The target is a thiamine phosphate synthase/TenI domain-containing protein from Sphingobacterium: MIIVITAEQHVYHESYWINLMFEAGLKLLHIRKYAFSDKEMSLFVQEIALPYRNRLVLHSHHHLAEDLGINRLHFNENDRKSNKQDQYDQDIIRSTSVHSIDDFNTLDSQWSYALFSPMFLSISKPNHGKTDSVKHELASRNNLQVQLIGLAGIHAENMGTLYAAGVDGVALLGTIWKNEQPLISLKKCLQKDLTYSA

The starting binder is a 121-residue nanobody: QLQLVETGGGLVKPGGSLRLSCVVSGFSYDDYIDAWVRQAPGKELEWVSSIDGFDGYTYYEDSVKGRFTISTDNAKNTLYLQMSSLKPEDTAVYYCARIDIIDVNIVEFHWGQGTQVTVSS

This is the structural model for those sequences.
Amino acid sequence: MIIVITAEQHVYHESYWINLMFEAGLKLLHIRKYAFSDKEMSLFVQEIALPYRNRLVLHSHHHLAEDLGINRLHFNENDRKSNKQDQYDQDIIRSTSVHSIDDFNTLDSQWSYALFSPMFLSISKPNHGKTDSVKHELASRNNLQVQLIGLAGIHAENMGTLYAAGVDGVALLGTIWKNEQPLISLKKCLQKDLTYSA
Amino acid sequence: QLQLVETGGGLVKPGGSLRLSCVVSGFSYDDYIDAWVRQAPGKELEWVSSIDGFDGYTYYEDSVKGRFTISTDNAKNTLYLQMSSLKPEDTAVYYCARIDIIDVNIVEFHWGQGTQVTVSS
Repeated sequence: MIIVITAEQHVYHESYWINLMFEAGLKLLHIRKYAFSDKEMSLFVQEIALPYRNRLVLHSHHHLAEDLGINRLHFNENDRKSNKQDQYDQDIIRSTSVHSIDDFNTLDSQWSYALFSPMFLSISKPNHGKTDSVKHELASRNNLQVQLIGLAGIHAENMGTLYAAGVDGVALLGTIWKNEQPLISLKKCLQKDLTYSA
Repeated sequence: QLQLVETGGGLVKPGGSLRLSCVVSGFSYDDYIDAWVRQAPGKELEWVSSIDGFDGYTYYEDSVKGRFTISTDNAKNTLYLQMSSLKPEDTAVYYCARIDIIDVNIVEFHWGQGTQVTVSS
């Protein structure tokens, strides 16, 4: 499963690219725009074609969800620990973020999936950020009720190692929005996902 | 193209407080971690605290837990370190860093110039 996450900052023609991504077969788009006003969020969603709006996931502005016709909400770790998700209807599809496999293993079935981004806590020298932490963490997974979605530093050339390590899908950010050709980058990842998910 | 500039260092008595600021100029498309790292006179770099740029999850080195608080503002252009209950052993040059996660196995560090913190009576 492939997820695309919006950049927080302005991207030239962002909604145009998002519509093309959905046409190309993107399943879910996470809107992560904490700095938007309510008006800016509403206008941004309105620029996305109506058939695709039920594939949008709000990281913020959760109070707009009903008016925007969005039933997918992402609750970050702080939101989850404060039980913010309990303020919304039972039919809302919920996702969250986790930073360790131990935290992931504690999630119950109210969560459809979690974005997993392991931290480099063992960096003894800042100039040596290389790690195998994702593989070591994933070996301890014992929760199969919640889909595990890898995040951070993922692109078409490294996705296979994550699927081999046991992720159910990946979330893409920099590989999409750093590229002058975001649709080409997405299509490469979609092709890899079909190969590794089979 | 990222530039990080620390401010807020100075001389403070033991038990005092300081707030360090780090203004980040430029843009990160990658997922990233913001961190404070310090170097005491004649010692190696020591990691102090980190905050995940994506969702604000925080980490602390054991000797600073409960005394130091890392945070960012909503615009994510400024990183903070609130230091309280300061001790002479906290005396160091404090650096902010942004750690871009460019591959699952490879990160890129962007460093500030450092700000001096001196805890002395």

The site is mostly loops. It includes nonpolar target residues such as I5, L115 and L151, polar ones such as R32, H99 and H155, and a long stretch running from S117 to N127. The nanobody meets it with all three binding loops, CDR1, CDR2 and CDR3. Numbering is sequential along each chain and follows no antibody scheme.

All structures and binding effects here are computed, and none has been tested experimentally. Each round mutates the best design so far, called the reference.

## Round 1: Neighbours in CDR2

Q: Does D52->Y with G53->N favour binding or disfavour it?

A: It is predicted to disfavour binding strongly. In the starting binder, D52 hydrogen-bonds to target H99, and G53 makes a backbone hydrogen bond to target R32. The variant cannot be placed reliably, so its contacts cannot show which mutation is responsible. The starting design remains the reference.

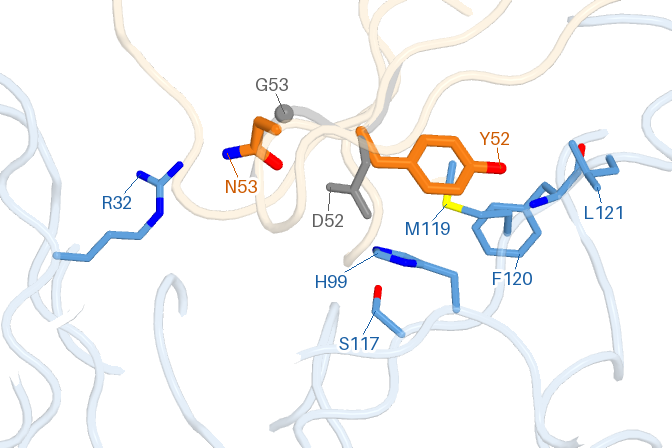
D52->Y and G53->N overlaid on the earlier pose near target R32 and H99, with old side chains gray, new ones orange and target residues blue. Each close-up shows one of several predicted models, with close polar atoms joined by dashes; the text counts only contacts that most of the models share.

## Round 2: Replacing aspartates

Q: What do D31->L and D52->Y do to affinity?

A: They raise predicted affinity. In CDR1, D31 touches only target A152, whereas L31 also reaches L151 and L173. In CDR2, Y52 trades the bond to target H99 for one to S117 and packs against H99, S117 and P118.

Covering these surfaces plausibly outweighs the loss of binder D30's salt bridge to target K178 and Y29's contacts with target A7 and W177. Both mutations enter the reference.

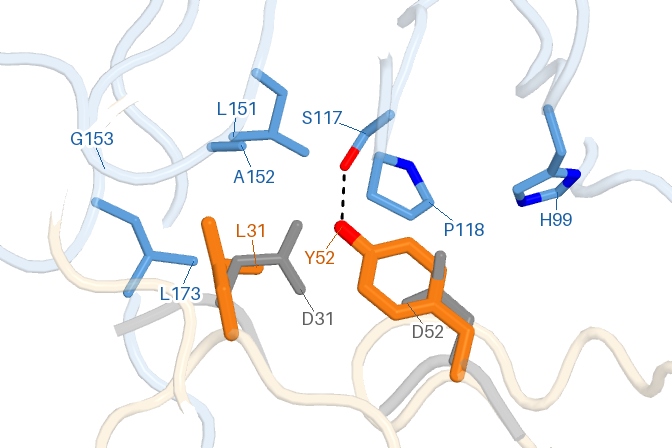
D31->L and D52->Y with target H99, S117, P118, L151, A152 and L173.

## Round 3: Histidine and leucine

Q: Might the Y52->H, D103->L variant be expected to bind more poorly?

A: Yes, much poorer binding is expected. Histidine lacks the hydroxyl that Y52 offers target S117, and leucine cannot make the hydrogen bonds from CDR3's D103 to target H155 and N158. Either loss could matter, but no dependable pose emerges, and the reference stands.

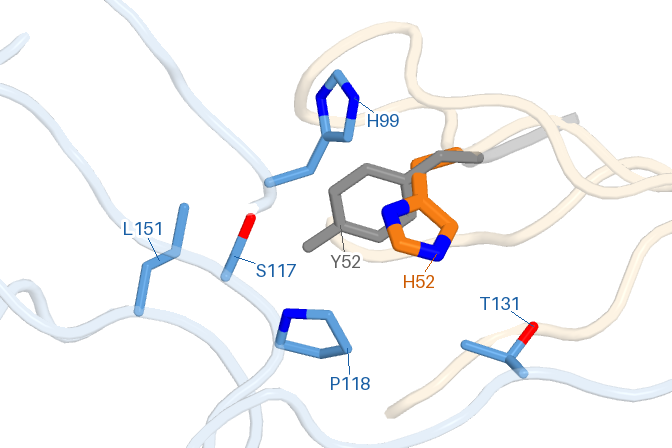
Y52->H beside target H99, S117 and P118.

## Round 4: Hydroxyls in CDR3

Q: Does the D103->S, F109->Y variant gain or lose affinity?

A: It gains predicted affinity. Binder S103 keeps the hydrogen bond to target H155 but drops the one to N158. Where binder F109 lies against target P126, N127 and H128, Y109 rests on N127 and bonds to its backbone. That new polar anchor may explain the gain, though neither mutation is tested alone. Both are carried forward.

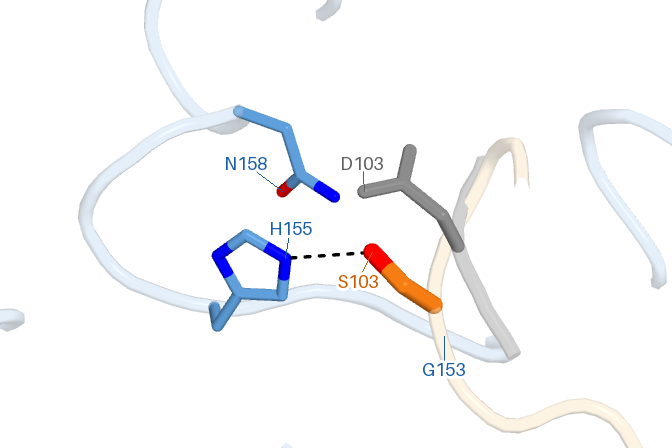
D103->S with target G153, H155 and N158.

## Round 5: Positions 53 and 103

Q: Does G53->I with S103->D favour binding or disfavour it?

A: It favours binding in the model. Binder I53 keeps glycine's backbone bond to target R32 and adds no evident packing. Restoring D103 recovers the bond to target N158 alongside H155, as suits a carboxylate with two accepting oxygens, and neighbouring V104 now reaches target V134. The credit cannot be divided, and the pair joins the reference.

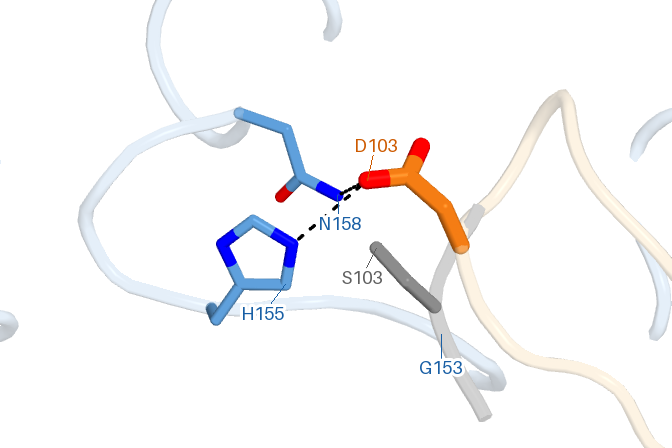
S103->D facing target H155 and N158.

## Round 6: Along CDR1

Q: What do F27->Q and L31->I do to affinity?

A: They lower predicted affinity sharply. Binder position 27 has no lasting contact either way. I31 keeps leucine's contacts with target L151 and A152 and adds L173, while binder V104 loses target V134. These small shifts do not explain so large a drop. Neither mutation is kept.

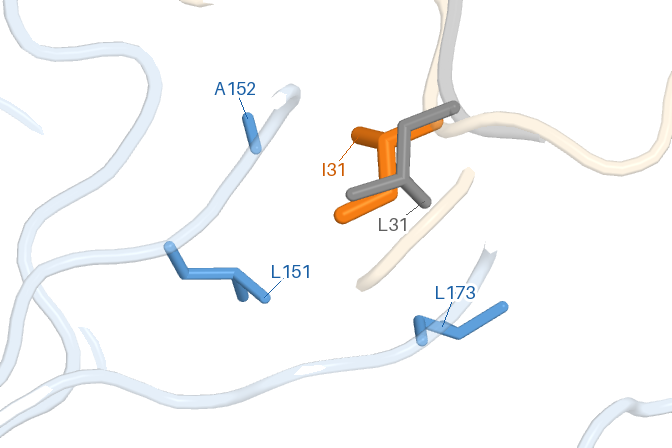
L31->I against target L151, A152 and L173.

## Round 7: Positions 31 and 109

Q: Might L31->Y with Y109->D be expected to weaken binding?

A: Yes, far weaker binding is expected, with no convincing pose. Tyrosine may be too bulky where L31 meets target L151 and A152. Aspartate, short and negative, is unlikely to replace Y109's hydrogen bonds to the backbone of target P126 and N127. The reference is unchanged.

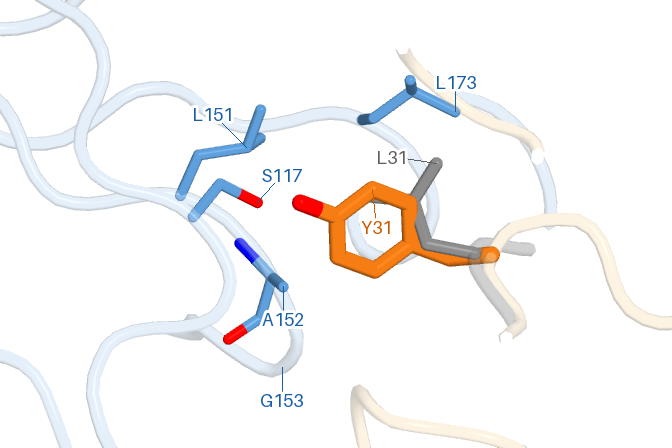
L31->Y overlaid on the earlier pose near target L151, A152 and L173.

## Round 8: Charge in CDR2

Q: Does the D55->N, Y57->R variant gain or lose affinity?

A: It is predicted to lose a great deal. In the reference, D55 hydrogen-bonds to target H99, and Y57 lies against target E77, H99 and I123. Arginine might seem a natural partner for E77, but the variant has no trustworthy placement. Losing the acid, the ring or both may unsettle the contacts around H99, and the pair is dropped.

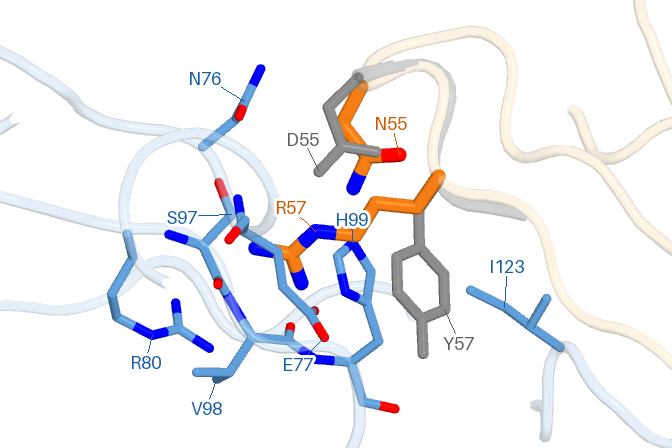
D55->N and Y57->R overlaid on the earlier pose near target E77, H99 and I123.

## Round 9: Smaller side chains

Q: Does I33->V with V104->A favour binding or disfavour it?

A: It strongly disfavours predicted binding. In CDR1, I33 only grazes the target, while V33 settles against target I123. In CDR3, V104 contacts target M119, F120, V134 and L162 and forms a backbone-to-backbone bond with G153, but A104 retains only F120.

Binder D103 also loses its bond to target H155. Alanine probably leaves this nonpolar pocket underfilled, and the reference stays.

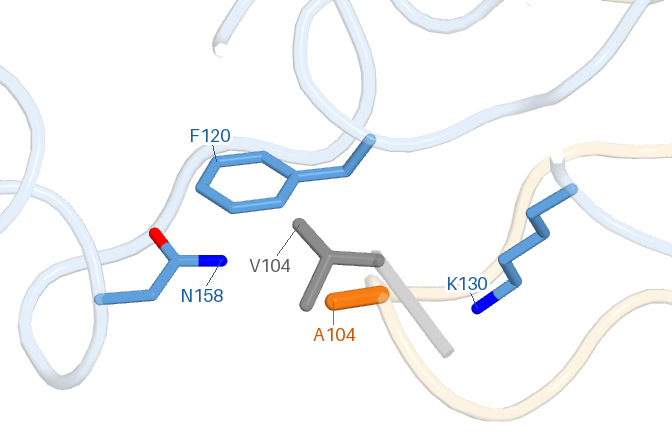
V104->A near target F120, K130 and N158, with the old binder overlaid on the new pose.

## Round 10: Exchanging phenylalanines

Q: What do F27->W and F54->L do to affinity?

A: They greatly lower computed affinity. Binder F27 has no stable contact, but F54 in CDR2 nestles among target I5, R32, H59, L115 and L151. Leucine may fill that pocket less well than a ring does. With the variant's pose uncertain, tryptophan could also be responsible. Both are set aside.

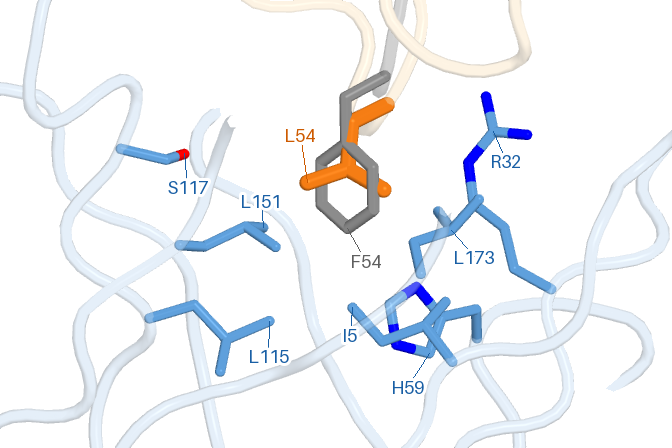
F54->L among target I5, R32, H59, L115 and L151.

## Round 11: Positions 30 and 50

Q: Might the D30->Q, S50->W variant bind more poorly?

A: Yes, it is expected to bind far more poorly. Binder D30 rests on target G174, whereas Q30 just brushes K178. In CDR2, S50 touches target I123 and bonds to its backbone, but W50 finds no steady partner.

Framework W47 picks up contacts with target I123, yet binder Y52 and Y57 lose theirs, suggesting that the large ring rearranges how this loop is held. The reference holds.

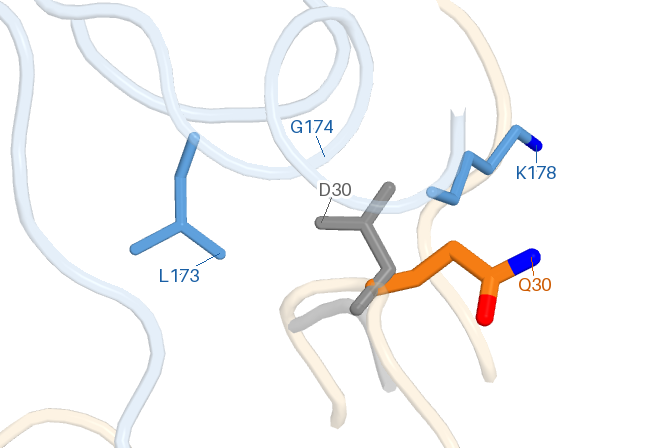
D30->Q near target L173, G174 and K178.

## Round 12: Methionine and lysine

Q: Does the A35->M, Y57->K variant gain or lose affinity?

A: It loses heavily in the prediction and cannot be positioned with confidence. Binder A35 makes no regular target contact, so methionine might disturb the nanobody itself. Lysine removes the ring that meets target E77, H99 and I123. As in round 8, a positive charge seems a poor substitute, though a second mutation again clouds the reading. Neither is retained.

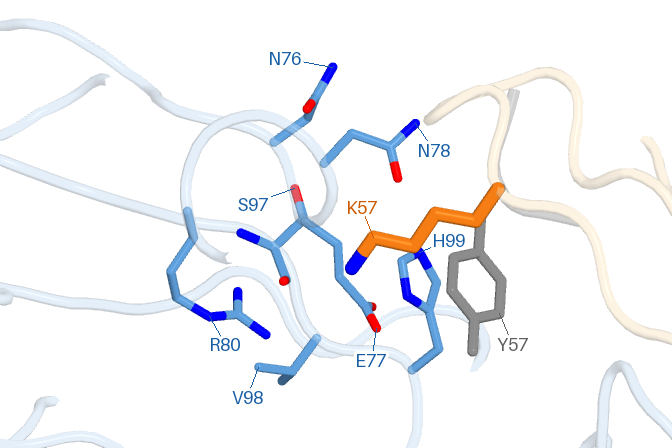
Y57->K overlaid on the earlier pose near target N76, E77 and H99.

## Round 13: Positions 52 and 56

Q: Does Y52->F with G56->D favour binding or disfavour it?

A: It disfavours modelled binding. Binder F52 still meets target S117 and P118, but loses the S117 hydrogen bond and the contacts with H99 and I123. Binder S50 and Y57 also let go of I123. Position 56 in CDR2 has no consistent contact either way, so the missing hydroxyl is a plausible but unproven cause. The reference stays.

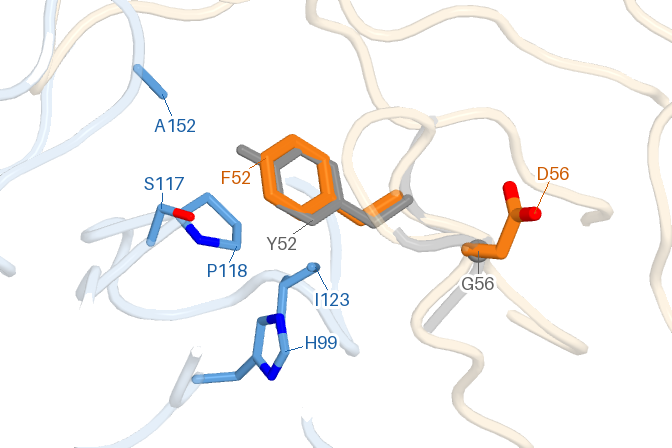
Y52->F and G56->D with target H99, S117, P118 and I123.

## Round 14: Exchanging isoleucines

Q: What do I33->Y and I106->V do to affinity?

A: They lower predicted affinity. Binder Y33 turns glancing contacts with target P118 and I123 into firmer packing, while position 106 in CDR3 merely shifts a light touch from target F120 to L121. Binder S50 and Y52 lose their hold on I123, so the new ring may displace more useful contacts than it adds. The pair is discarded.

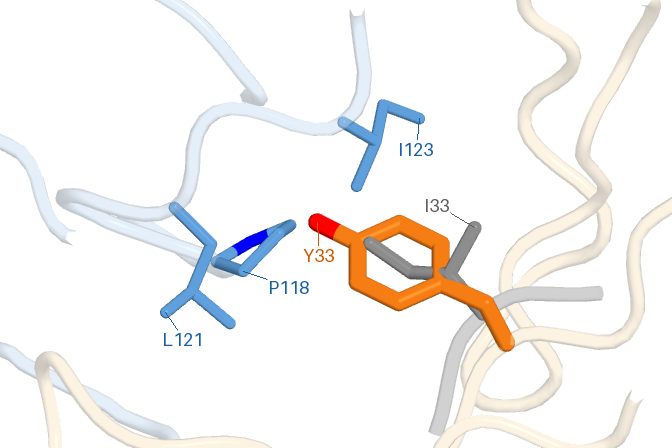
I33->Y beside target P118, L121 and I123.

## Round 15: Positions 52 and 104

Q: Might Y52->E with V104->I be expected to weaken binding?

A: Yes, much weaker binding is expected. Binder E52 bonds to target H99 and touches F120, giving up S117, P118 and I123. Binder I104 keeps target V134 and L162 and adds N158, but loses M119, F120 and the G153 backbone bond. The whole pose shifts, making the cause hard to assign, and the reference is kept.

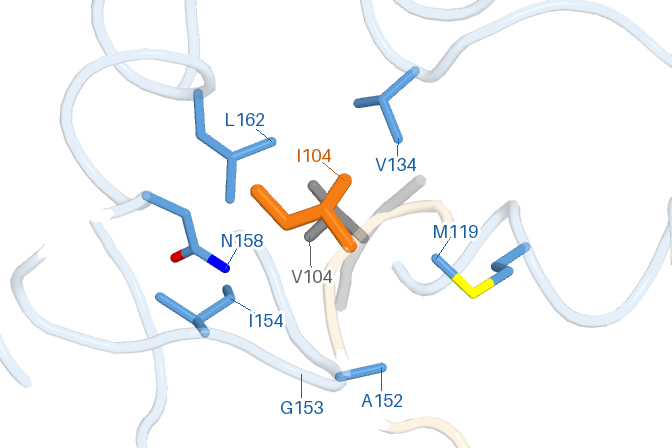
V104->I among target M119, V134, G153, N158 and L162.

## Round 16: Exchanging tyrosines

Q: Does the Y52->E, Y109->I variant gain or lose affinity?

A: A large loss is predicted. Binder E52 again swaps the ring's packing and S117 bond for contacts with target H99 and F120. I109 has no hydroxyl for the backbone of target P126 and N127, and makes no persistent contact. Both losses probably contribute, and neither mutation goes forward.

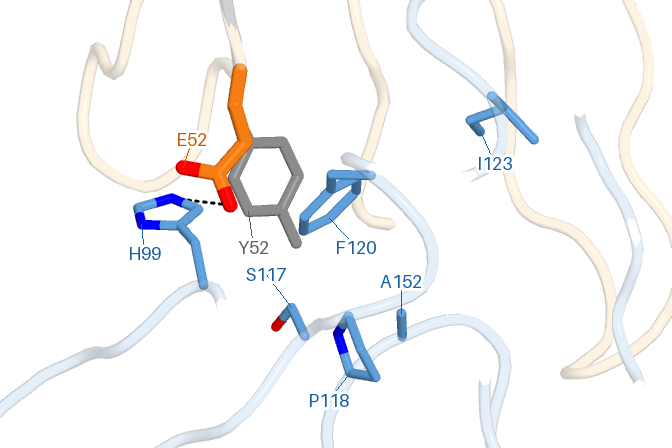
Y52->E with target H99, S117, P118 and F120.

## Round 17: Positions 29 and 50

Q: Does Y29->V with S50->Y favour binding or disfavour it?

A: It is predicted to disfavour binding. In CDR1, V29 loses tyrosine's faint contact with target K178. Binder Y50 gives up serine's bond to the target I123 backbone and only skims L121, while Y52 and Y57 also lose I123. This echoes round 11 and suggests that position 50 has little room for a ring. The reference stands.

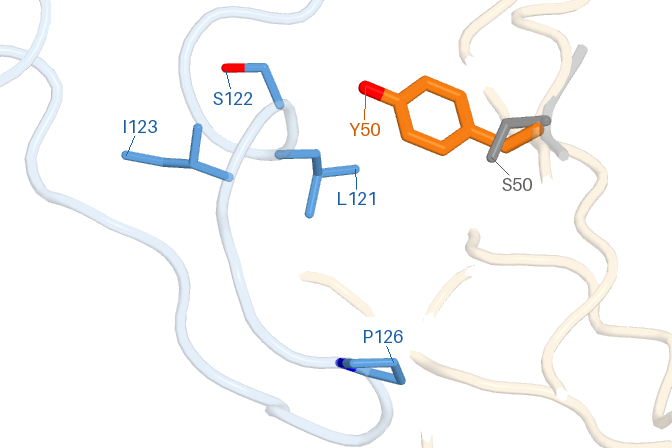
S50->Y near target L121, S122, I123 and P126.

## What the target wants

The best design is the reference from round 5: QLQLVETGGGLVKPGGSLRLSCVVSGFSYDLYIDAWVRQAPGKELEWVSSIYIFDGYTYYEDSVKGRFTISTDNAKNTLYLQMSSLKPEDTAVYYCARIDIIDVNIVEYHWGQGTQVTVSS

It carries D31->L, D52->Y, G53->I and F109->Y. It is predicted to bind far better than the start, with moderate confidence in the modelled interface.

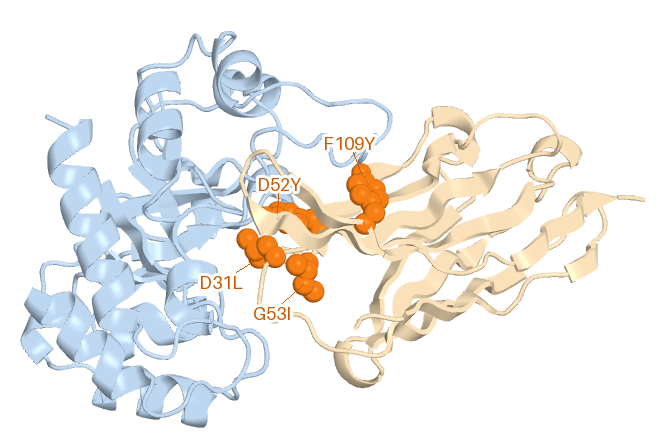
The final complex, with the target pale blue, the binder pale orange and side chains that differ from the start as orange spheres.

Because the mutations come in pairs, preferences at single positions are inferences. In CDR2, the predictions favour aromatic residues: F54 in the pocket around target I5 and L115, Y52 with its hydroxyl on target S117, and Y57 beside target H99, which binder D55 also bonds. In CDR1, they favour leucine at 31 against target L151 and A152.

In CDR3, they favour D103 for target H155 and N158, a valine at 104 between target M119 and L162, and Y109 for the target backbone at P126 and N127.

The predictions argue against replacing these aromatics with charged residues, resizing V104, or putting large rings at 33 and 50. A small serine at 50 appears to let several binder residues hold target I123 together, and a new contact that disrupts that grip seems to cost more than it brings.